Mutating a minibinder against a Fusarium protein

The target was a fungal N-terminal domain-containing protein from Fusarium, possibly just one domain of it: MCCTNTLRISSSLHKAALAVSKITERNSRIQQCQLDQALDIRQVVDSFDQTVDEFEVLTMHLGCATATESYFYQAQQHVYSVRLMQNDLRNTLASITDADIKFGQEMRSSYAQFLSHISCYAGDDTQALASLSTITGTFDEFNLQQHQRLTTMRDQLDSYTLVLRKIAALKHGLEEQGLI

The starting design was a 94-residue minibinder: MREIEELLEIVDELINGSDGEFERKAERMLEIVERLIEESENERIRLYYEALKDNIEMMRGMDPEERKKALKNMKLHLEIIREKLERLEERRRR

The predicted pose of the binder on its target:
């Protein structure tokens, strides 16, 4: 029991508390969905790790034969591109997870302050409405930023897939020529 | 890791030196690589070691000019393997 006014909560303040709770729950589901999408993309990229390693090993053999020397330089460029893209994707995922952690800390702090205020000073409808607006605005900014990061990560996956197709085409061409 | 460093030293000696010691140093490199293949617990890294073995054996059939080019490429691949081993070691400590 924080103070004498906490025993009498206005109808508006009670509605504000319910609205904050529902918004926070909705925001948590959206936040988790965004993180899950990023992790799914990372898992797709990881599923090709063996293919990339096998292609890099192929590149080592291409550099040892004059008949395949021009293919060696093409293969080197593809390996370089794939490794750069893997690193870029890991960095984007790290920024998504770091932002997720920071947002969670901010929102727990904001929600705890809101609840403490209601408990101690029931009937402050202006403070409750300001807290709701702050919570909503903070999530909207976070959600926009995470959407942009996810869009970047999807673009990175598209580029990664394109280079994987070039790798597959190069391997197929070498097999048809009997060079591998 | 000490095996990769020894391989890099041998490759540097062959790149910077005359071709006259290639067969002796190639036998030493094959000895190291065969041990790496046998002792490796990581199947993906073993693929790289097997490719190194194949490359060394192919170099025996090359003229000196082709061999130096292949040695320079092998140096790059050994540096990549060293980096992969360093990353694996970092993950084990985390």
């Amino acid at each position: 029991m924080c103070c004498t006014n906490t025993l009498r909560i206005s109808s508006s303040l009670h509605k504000a508390a319910l609205a904050v709770s529902k918004i926070t729950e909705r925001n948590s589901r959206i936040q988790q969905c965004q993180l899950d999408q990023a992790l799914d993309i990372r898992q797709v990229v990881d599923s090709f790790d063996q293919t990339v390693d096998e292609f890099e090993v192929l590149t080592m053999h291409l550099g040892c034969a004059t008949a395949t020397e021009s293919y060696f330089y093409q293969a080197q460029q593809h390996v370089y591109s794939v490794r750069l893209m893997q690193n870029d994707l890991r960095n984007t995922l790290a920024s998504i997870t770091d932002a997720d952690i920071k947002f969670g800390q901010e929102m727990r702090s904001s929600y705890a302050q809101f609840l403490s205020h209601i408990s101690c000073y029931a009937g402050d409808d202006t403070q409750a409405l300001a807290s709701l607006s702050t919570i909503t605005g903070t999530f909207d900014e976070f959600n926009l930023q995470q959407h942009q990061r996810l869009t970047t990560m999807r673009d990175q996956l598209d580029s990664y897939t394109l280079v994987l197709r070039k790798i597959a085409a190069l391997k197929h061409g070498l097999e048809e020529q009997g060079l591998i | 890791m000490r095996e990769i460093e020894e391989l890099l030293e041998i490759v540097d000696e062959l790149i910077n030196g005359s071709d006259g010691e290639f067969e002796r140093k190639a036998e030493r490199m094959l000895e190291i690589v065969e041990r790496l293949i046998e002792e490796s617990e990581n199947e993906r890294i073993r693929l790289y070691y097997e490719a190194l073995k194949d490359n060394i054996e192919m170099m025996r059939g090359m003229d000196p000019e082709e061999r130096k080019k292949a040695l320079k490429n092998m140096k790059l691949h050994l540096e990549i393997i060293r980096e992969k081993l360093e990353r694996l070691e970092e993950r084990r400590r985390r």

The site was a mostly helical surface of the target. It included acidic Asp49, Asp53 and Glu56, nonpolar Val57, Met60, Phe72 and Val79, and basic Arg83 and Arg90. All structures and outcomes here came from prediction and may not reflect real binding. Each mutant was built on the best design so far, called the current lead.

Mutant 1. K84L replaced a lysine in the binder's helix 4. The starting design had no reliable placement on the target, so Lys84 had no known partners. The predicted effect on target engagement was a reduction relative to the current lead. The mutant had no reliable placement either, leaving no contacts to explain the result.

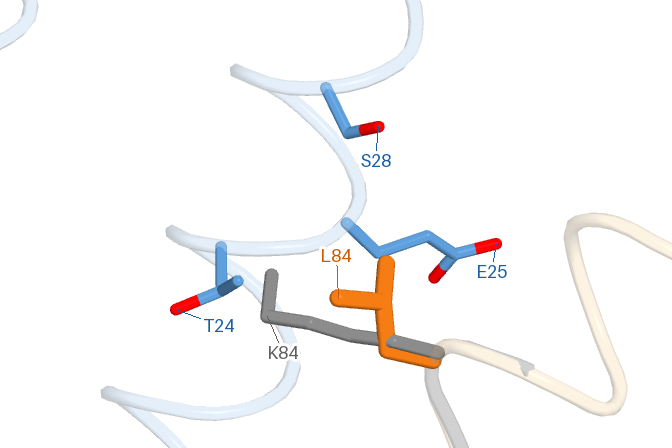
K84L near target Thr24, Glu25 and Ser28, with the old binder laid onto the new pose (old side chain gray, new one orange, target residues blue). These views use one predicted model apiece and draw its polar contacts as dashes; the text counts only contacts that most of the models share.

Mutant 2. L47F enlarged a helix 3 leucine, also without known partners. As far as predicted binding went, the mutation was detrimental. The binder still found no settled position, so the cause was unclear.

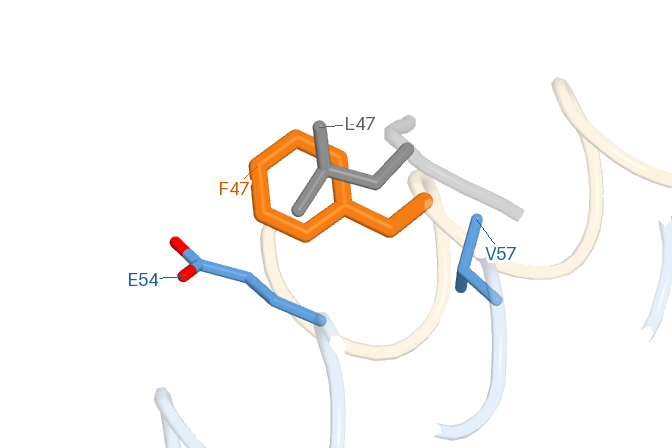
L47F with target Glu54 and Val57.

Mutant 3. Y48M in helix 3 and N73L in helix 4 put nonpolar side chains at two positions with no assignable contacts. This mutant was predicted to bind worse and was dropped. Its placement remained uncertain, and neither mutation could be singled out.

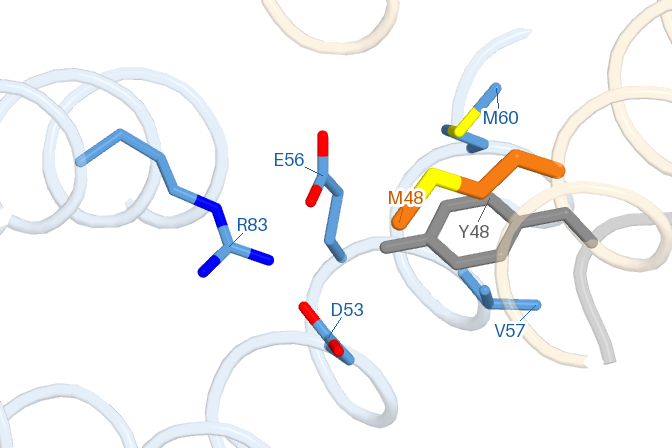
Y48M with target Asp53, Glu56, Val57, Met60 and Arg83.

Mutant 4. Y48H and L76F changed helices 3 and 4 of the still unplaced binder. With both made, predicted recognition of the target improved greatly, and this mutant became the current lead. The binder now had a defined position. Its His48 hydrogen-bonded to target Asp53 and lay against Asp53, Glu56 and Val57, while its Phe76 rested on target Gln76 and Val79. A compact hydrogen-bond donor plausibly suited the acidic patch, and a broad ring the less charged surface, but their contributions could not be separated.

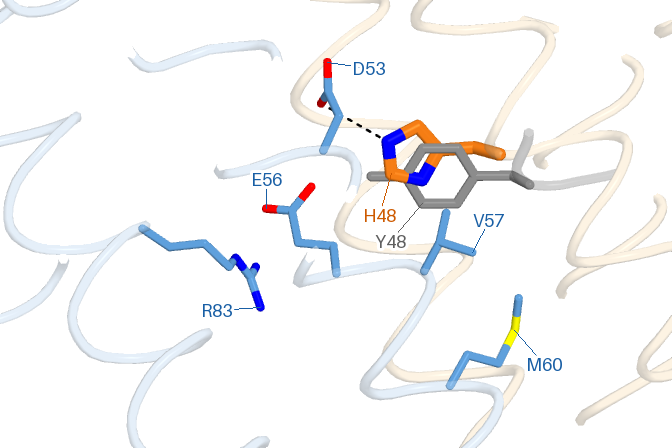
Y48H with target Asp53, Glu56, Val57, Met60 and Arg83.

Mutant 5. F76V and E83F changed two helix 4 residues: Phe76, which covered target Gln76 and Val79, and Glu83, which formed a salt bridge with target Arg83. In terms of predicted binding, the pair made the binder far inferior to the current lead. It no longer docked convincingly. Valine's shorter reach, the missing charge pair, or both could have been responsible.

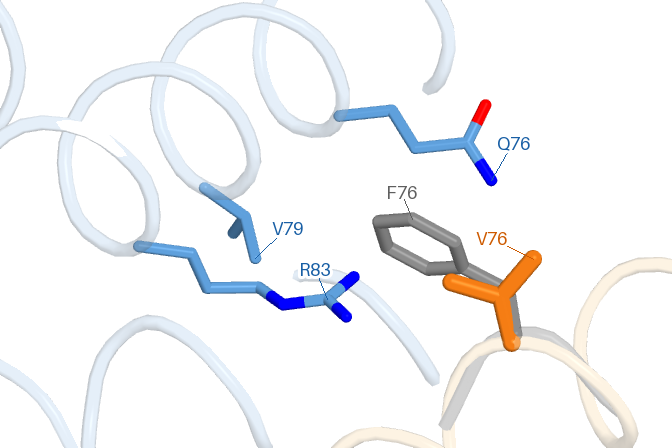
F76V laid onto the earlier design's pose, with target Gln76, Val79 and Arg83.

Mutant 6. L52A shortened a helix 3 leucine that grazed target Met60, and M62E charged a loop methionine that lay against target Cys64. Predicted binding deteriorated sharply versus the current lead. No dependable binding position remained. Both mutations removed nonpolar surface, which may have weakened the interface or the binder's own core.

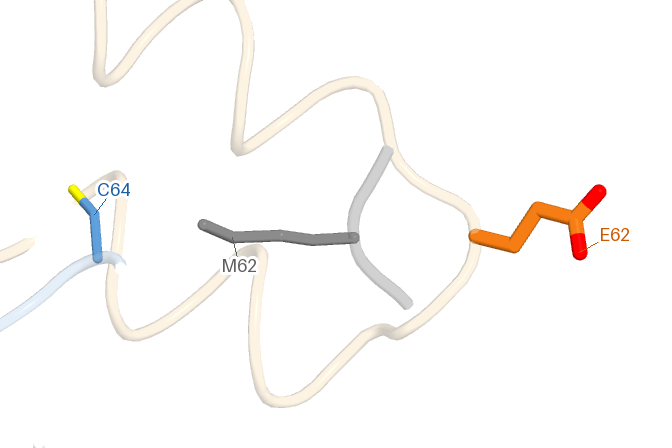
M62E laid onto the earlier design's pose, with target Cys64.

Mutant 7. F76A removed the binder's ring from target Gln76 and Val79, and K84L replaced a lysine that bridged to target Asp53 and Glu56. Computed target engagement was greatly reduced. The binder's placement again became uncertain, perhaps because it had given up both a packing surface and a charge anchor.

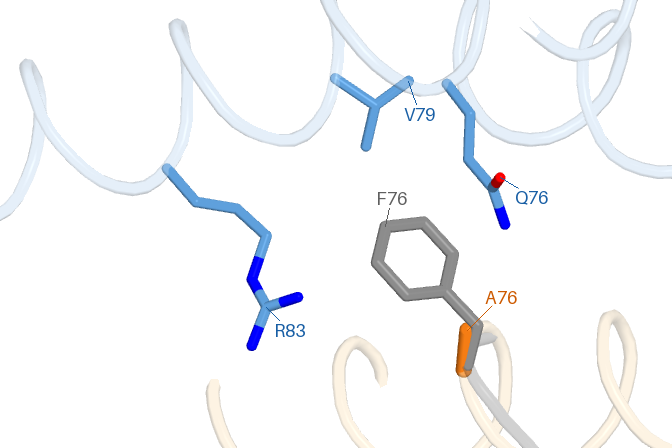
F76A laid onto the earlier design's pose, with target Gln76, Val79 and Arg83.

Mutant 8. L47F and I80Y introduced aromatic rings. The binder's Leu47 had touched target Asp53, Glu54 and Val57, and its Ile80, in helix 4, had touched target Glu56 and Arg83. For predicted binding, the pair was strongly detrimental. No well-defined complex emerged. Either ring may have been too bulky to fit between the two proteins.

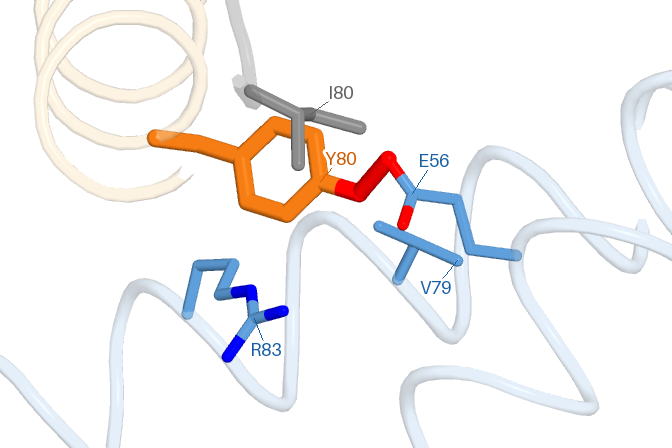
I80Y with target Glu56, Val79 and Arg83.

Mutant 9. R44K altered a helix 3 arginine that lay against target Asp49 and Asp53 and formed salt bridges with both. The mutant was predicted to bind much worse and was discarded. The binder's Lys44 only brushed target Asp49, Gln50 and Asp53, with neither bridge retained. Positive charge alone was apparently not enough: arginine's longer side chain and broad guanidinium group can span two carboxylates more readily than lysine's single amine.

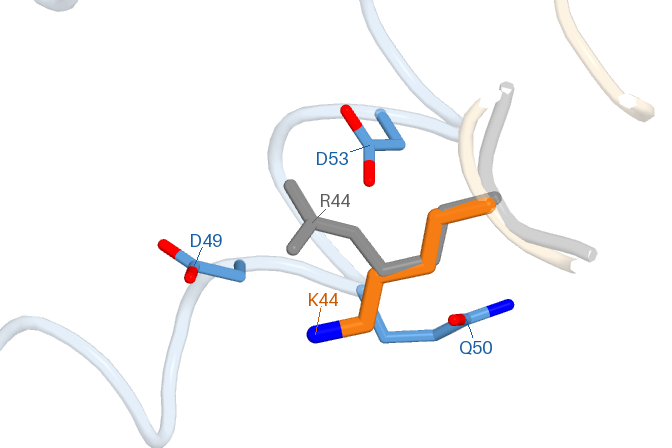
R44K with target Asp49, Gln50 and Asp53.

Mutant 10. H48R and K84L replaced the binder's histidine that hydrogen-bonded to target Asp53 and its lysine that bridged to target Asp53 and Glu56. With these mutations, modelled recognition deteriorated greatly. The binder's Arg48 took over both salt bridges, and its Leu84 touched target Arg83. Its Leu47 left target Asp53 and Glu54, while new contacts formed with target Thr59, Met60 and His61. Supplying the charge from another position seemingly could not replace the original arrangement, though neither mutation was isolated.

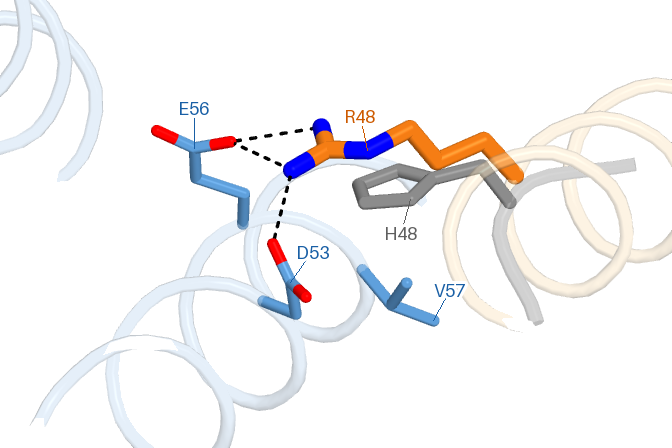
H48R with target Asp53, Glu56 and Val57.

Mutant 11. R87L replaced a helix 4 arginine that hydrogen-bonded to target Asn87 and pressed against the like-charged target Arg90. In predicted binding, the mutant was on par with the current lead, which was retained. The binder's Leu87 still touched target Arg90. Elsewhere, binder Asn73 gained target Gly63 and binder His77 lost target Glu56. Relief of repulsion may have offset the lost hydrogen bond, or the position may have mattered little.

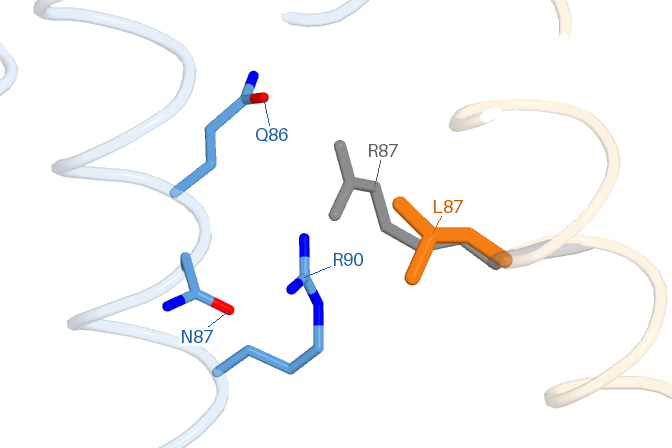
R87L with target Gln86, Asn87 and Arg90.

Mutant 12. H48V and R87E removed the binder's hydrogen-bond donor at target Asp53 and reversed its charge beside target Asn87 and Arg90. Computed binding fell far below that of the current lead. The binder sat differently, with Val48 against target Met60 and His61 and Glu87 near the like-charged target Glu56. Valine could not hold the aspartate as histidine had, which may have allowed the shift, but the charge reversal could also have contributed.

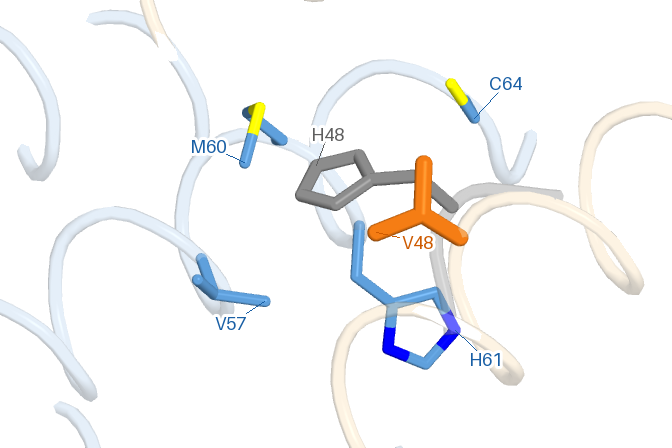
H48V with target Val57, Met60, His61 and Cys64, the old binder laid onto the new pose.

Mutant 13. R44K, at the arginine bridging target Asp49 and Asp53, was combined with E79R, at a helix 4 glutamate that skimmed target Arg83. The expected effect on target engagement was a large reduction. The binder's Lys44 touched only target Gln50, and its Arg79 made no lasting contact. R44K alone had already caused a large loss, so the missing salt bridges probably sufficed to explain this one.

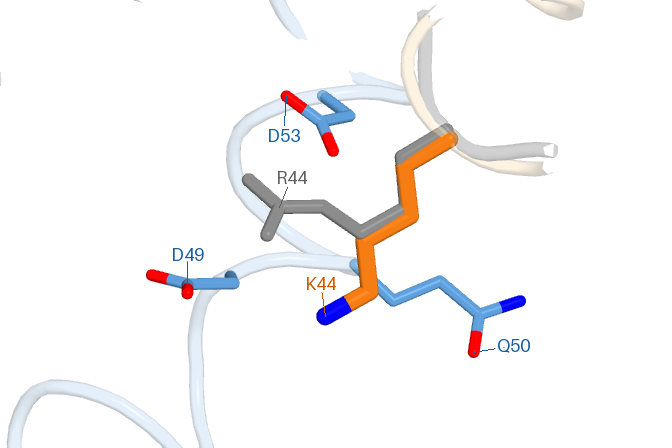
R44K with target Asp49, Gln50 and Asp53.

Mutant 14. L47K put a positive charge in place of the binder's leucine lying across target Asp53, Glu54 and Val57. As far as modelled binding went, it was detrimental. Despite the nearby acids, the new lysine found no steady partner. Binder Met62 also left target Cys64, and binder Arg91 lost a salt bridge with target Asp46. Leucine's fit against the target's Val57 seemed more useful here than a possible charge pair.

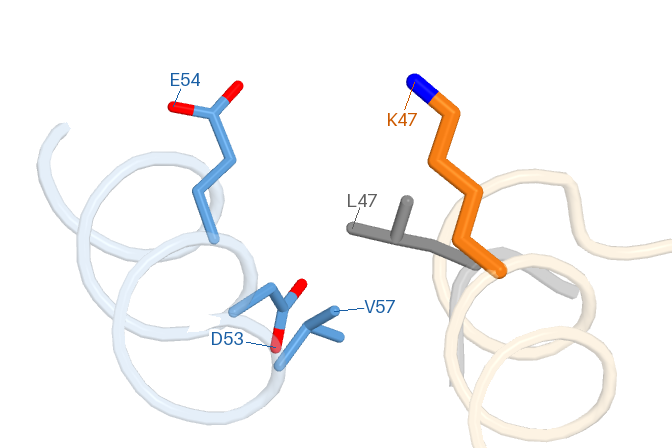
L47K with target Asp53, Glu54 and Val57.

Mutant 15. N73S shortened a helix 4 asparagine that hydrogen-bonded to the backbone of target Met60 and touched target Phe72. The mutant was predicted to bind better and was kept as the current lead. The binder's Ser73 preserved both interactions and added target Gly63. Nearby, binder Lys69, Ala70 and Met74 gained contacts with target Glu69, Cys64 and Met60, respectively, while binder Leu47, His48 and Met62 each lost one. The smaller side chain probably let this end of helix 4 settle closer without sacrificing the hydrogen bond.

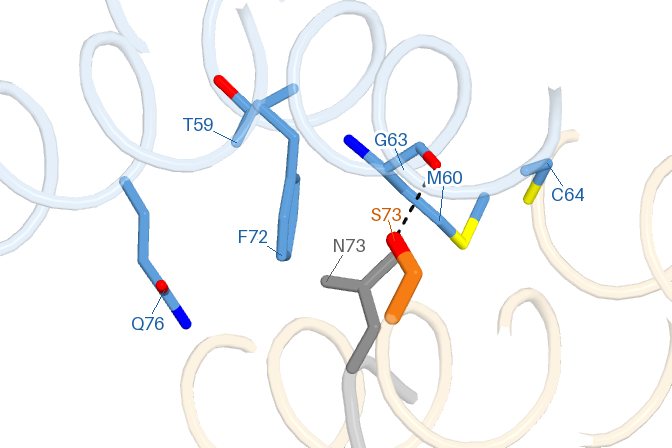
N73S with target Thr59, Met60, Gly63, Cys64, Phe72 and Gln76.

Mutant 16. I80P replaced the helix 4 isoleucine that now lay against target Glu56, Val79 and Arg83. With this mutation, predicted recognition deteriorated greatly. The binder's Pro80 kept only target Arg83. Binder Met74 lost target Met60, although binder Leu52 and Met62 gained contacts with target Met60 and Cys64. Proline offered less packing surface and, lacking a backbone amide hydrogen, probably distorted the helix.

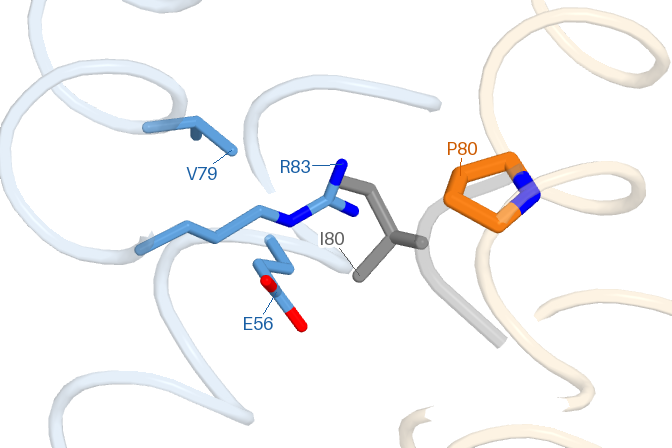
I80P with target Glu56, Val79 and Arg83.

The best design was mutant 15, carrying Y48H, N73S and L76F. It had a confidently modelled interface and was predicted to bind far better than the start: MREIEELLEIVDELINGSDGEFERKAERMLEIVERLIEESENERIRLHYEALKDNIEMMRGMDPEERKKALKSMKFHLEIIREKLERLEERRRR

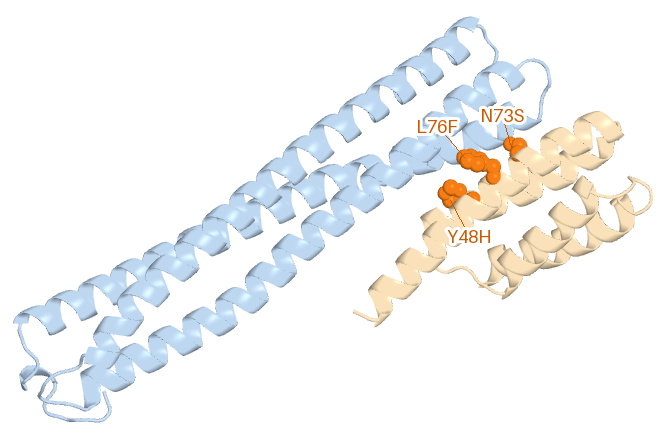
The final complex, with the target pale blue, the binder pale orange and the side chains that differ from the start as orange spheres.

The predictions favored a binder that presented helices 3 and 4, with precisely placed basic and polar groups facing the target's acidic patch. Binder position 44 needed arginine rather than lysine to bridge target Asp49 and Asp53. Binder His48 and Lys84 completed that network at target Asp53 and Glu56, and binder Glu83 paired with target Arg83, although these three were only changed alongside other positions.

Around those charges, the predictions favored close packing: binder Leu47 on target Val57, Ile80 on target Glu56, Val79 and Arg83, and Phe76 on target Gln76, Val79 and Tyr80, the last supported only by paired mutations. Binder position 73 suited a small hydrogen-bonding side chain beside the target's Met60 backbone and Gly63, while position 87 tolerated leucine. The changes to avoid were lysine at binder positions 44 or 47 and proline at 80, and, less certainly, rings at 47 or 80 and small side chains at 76.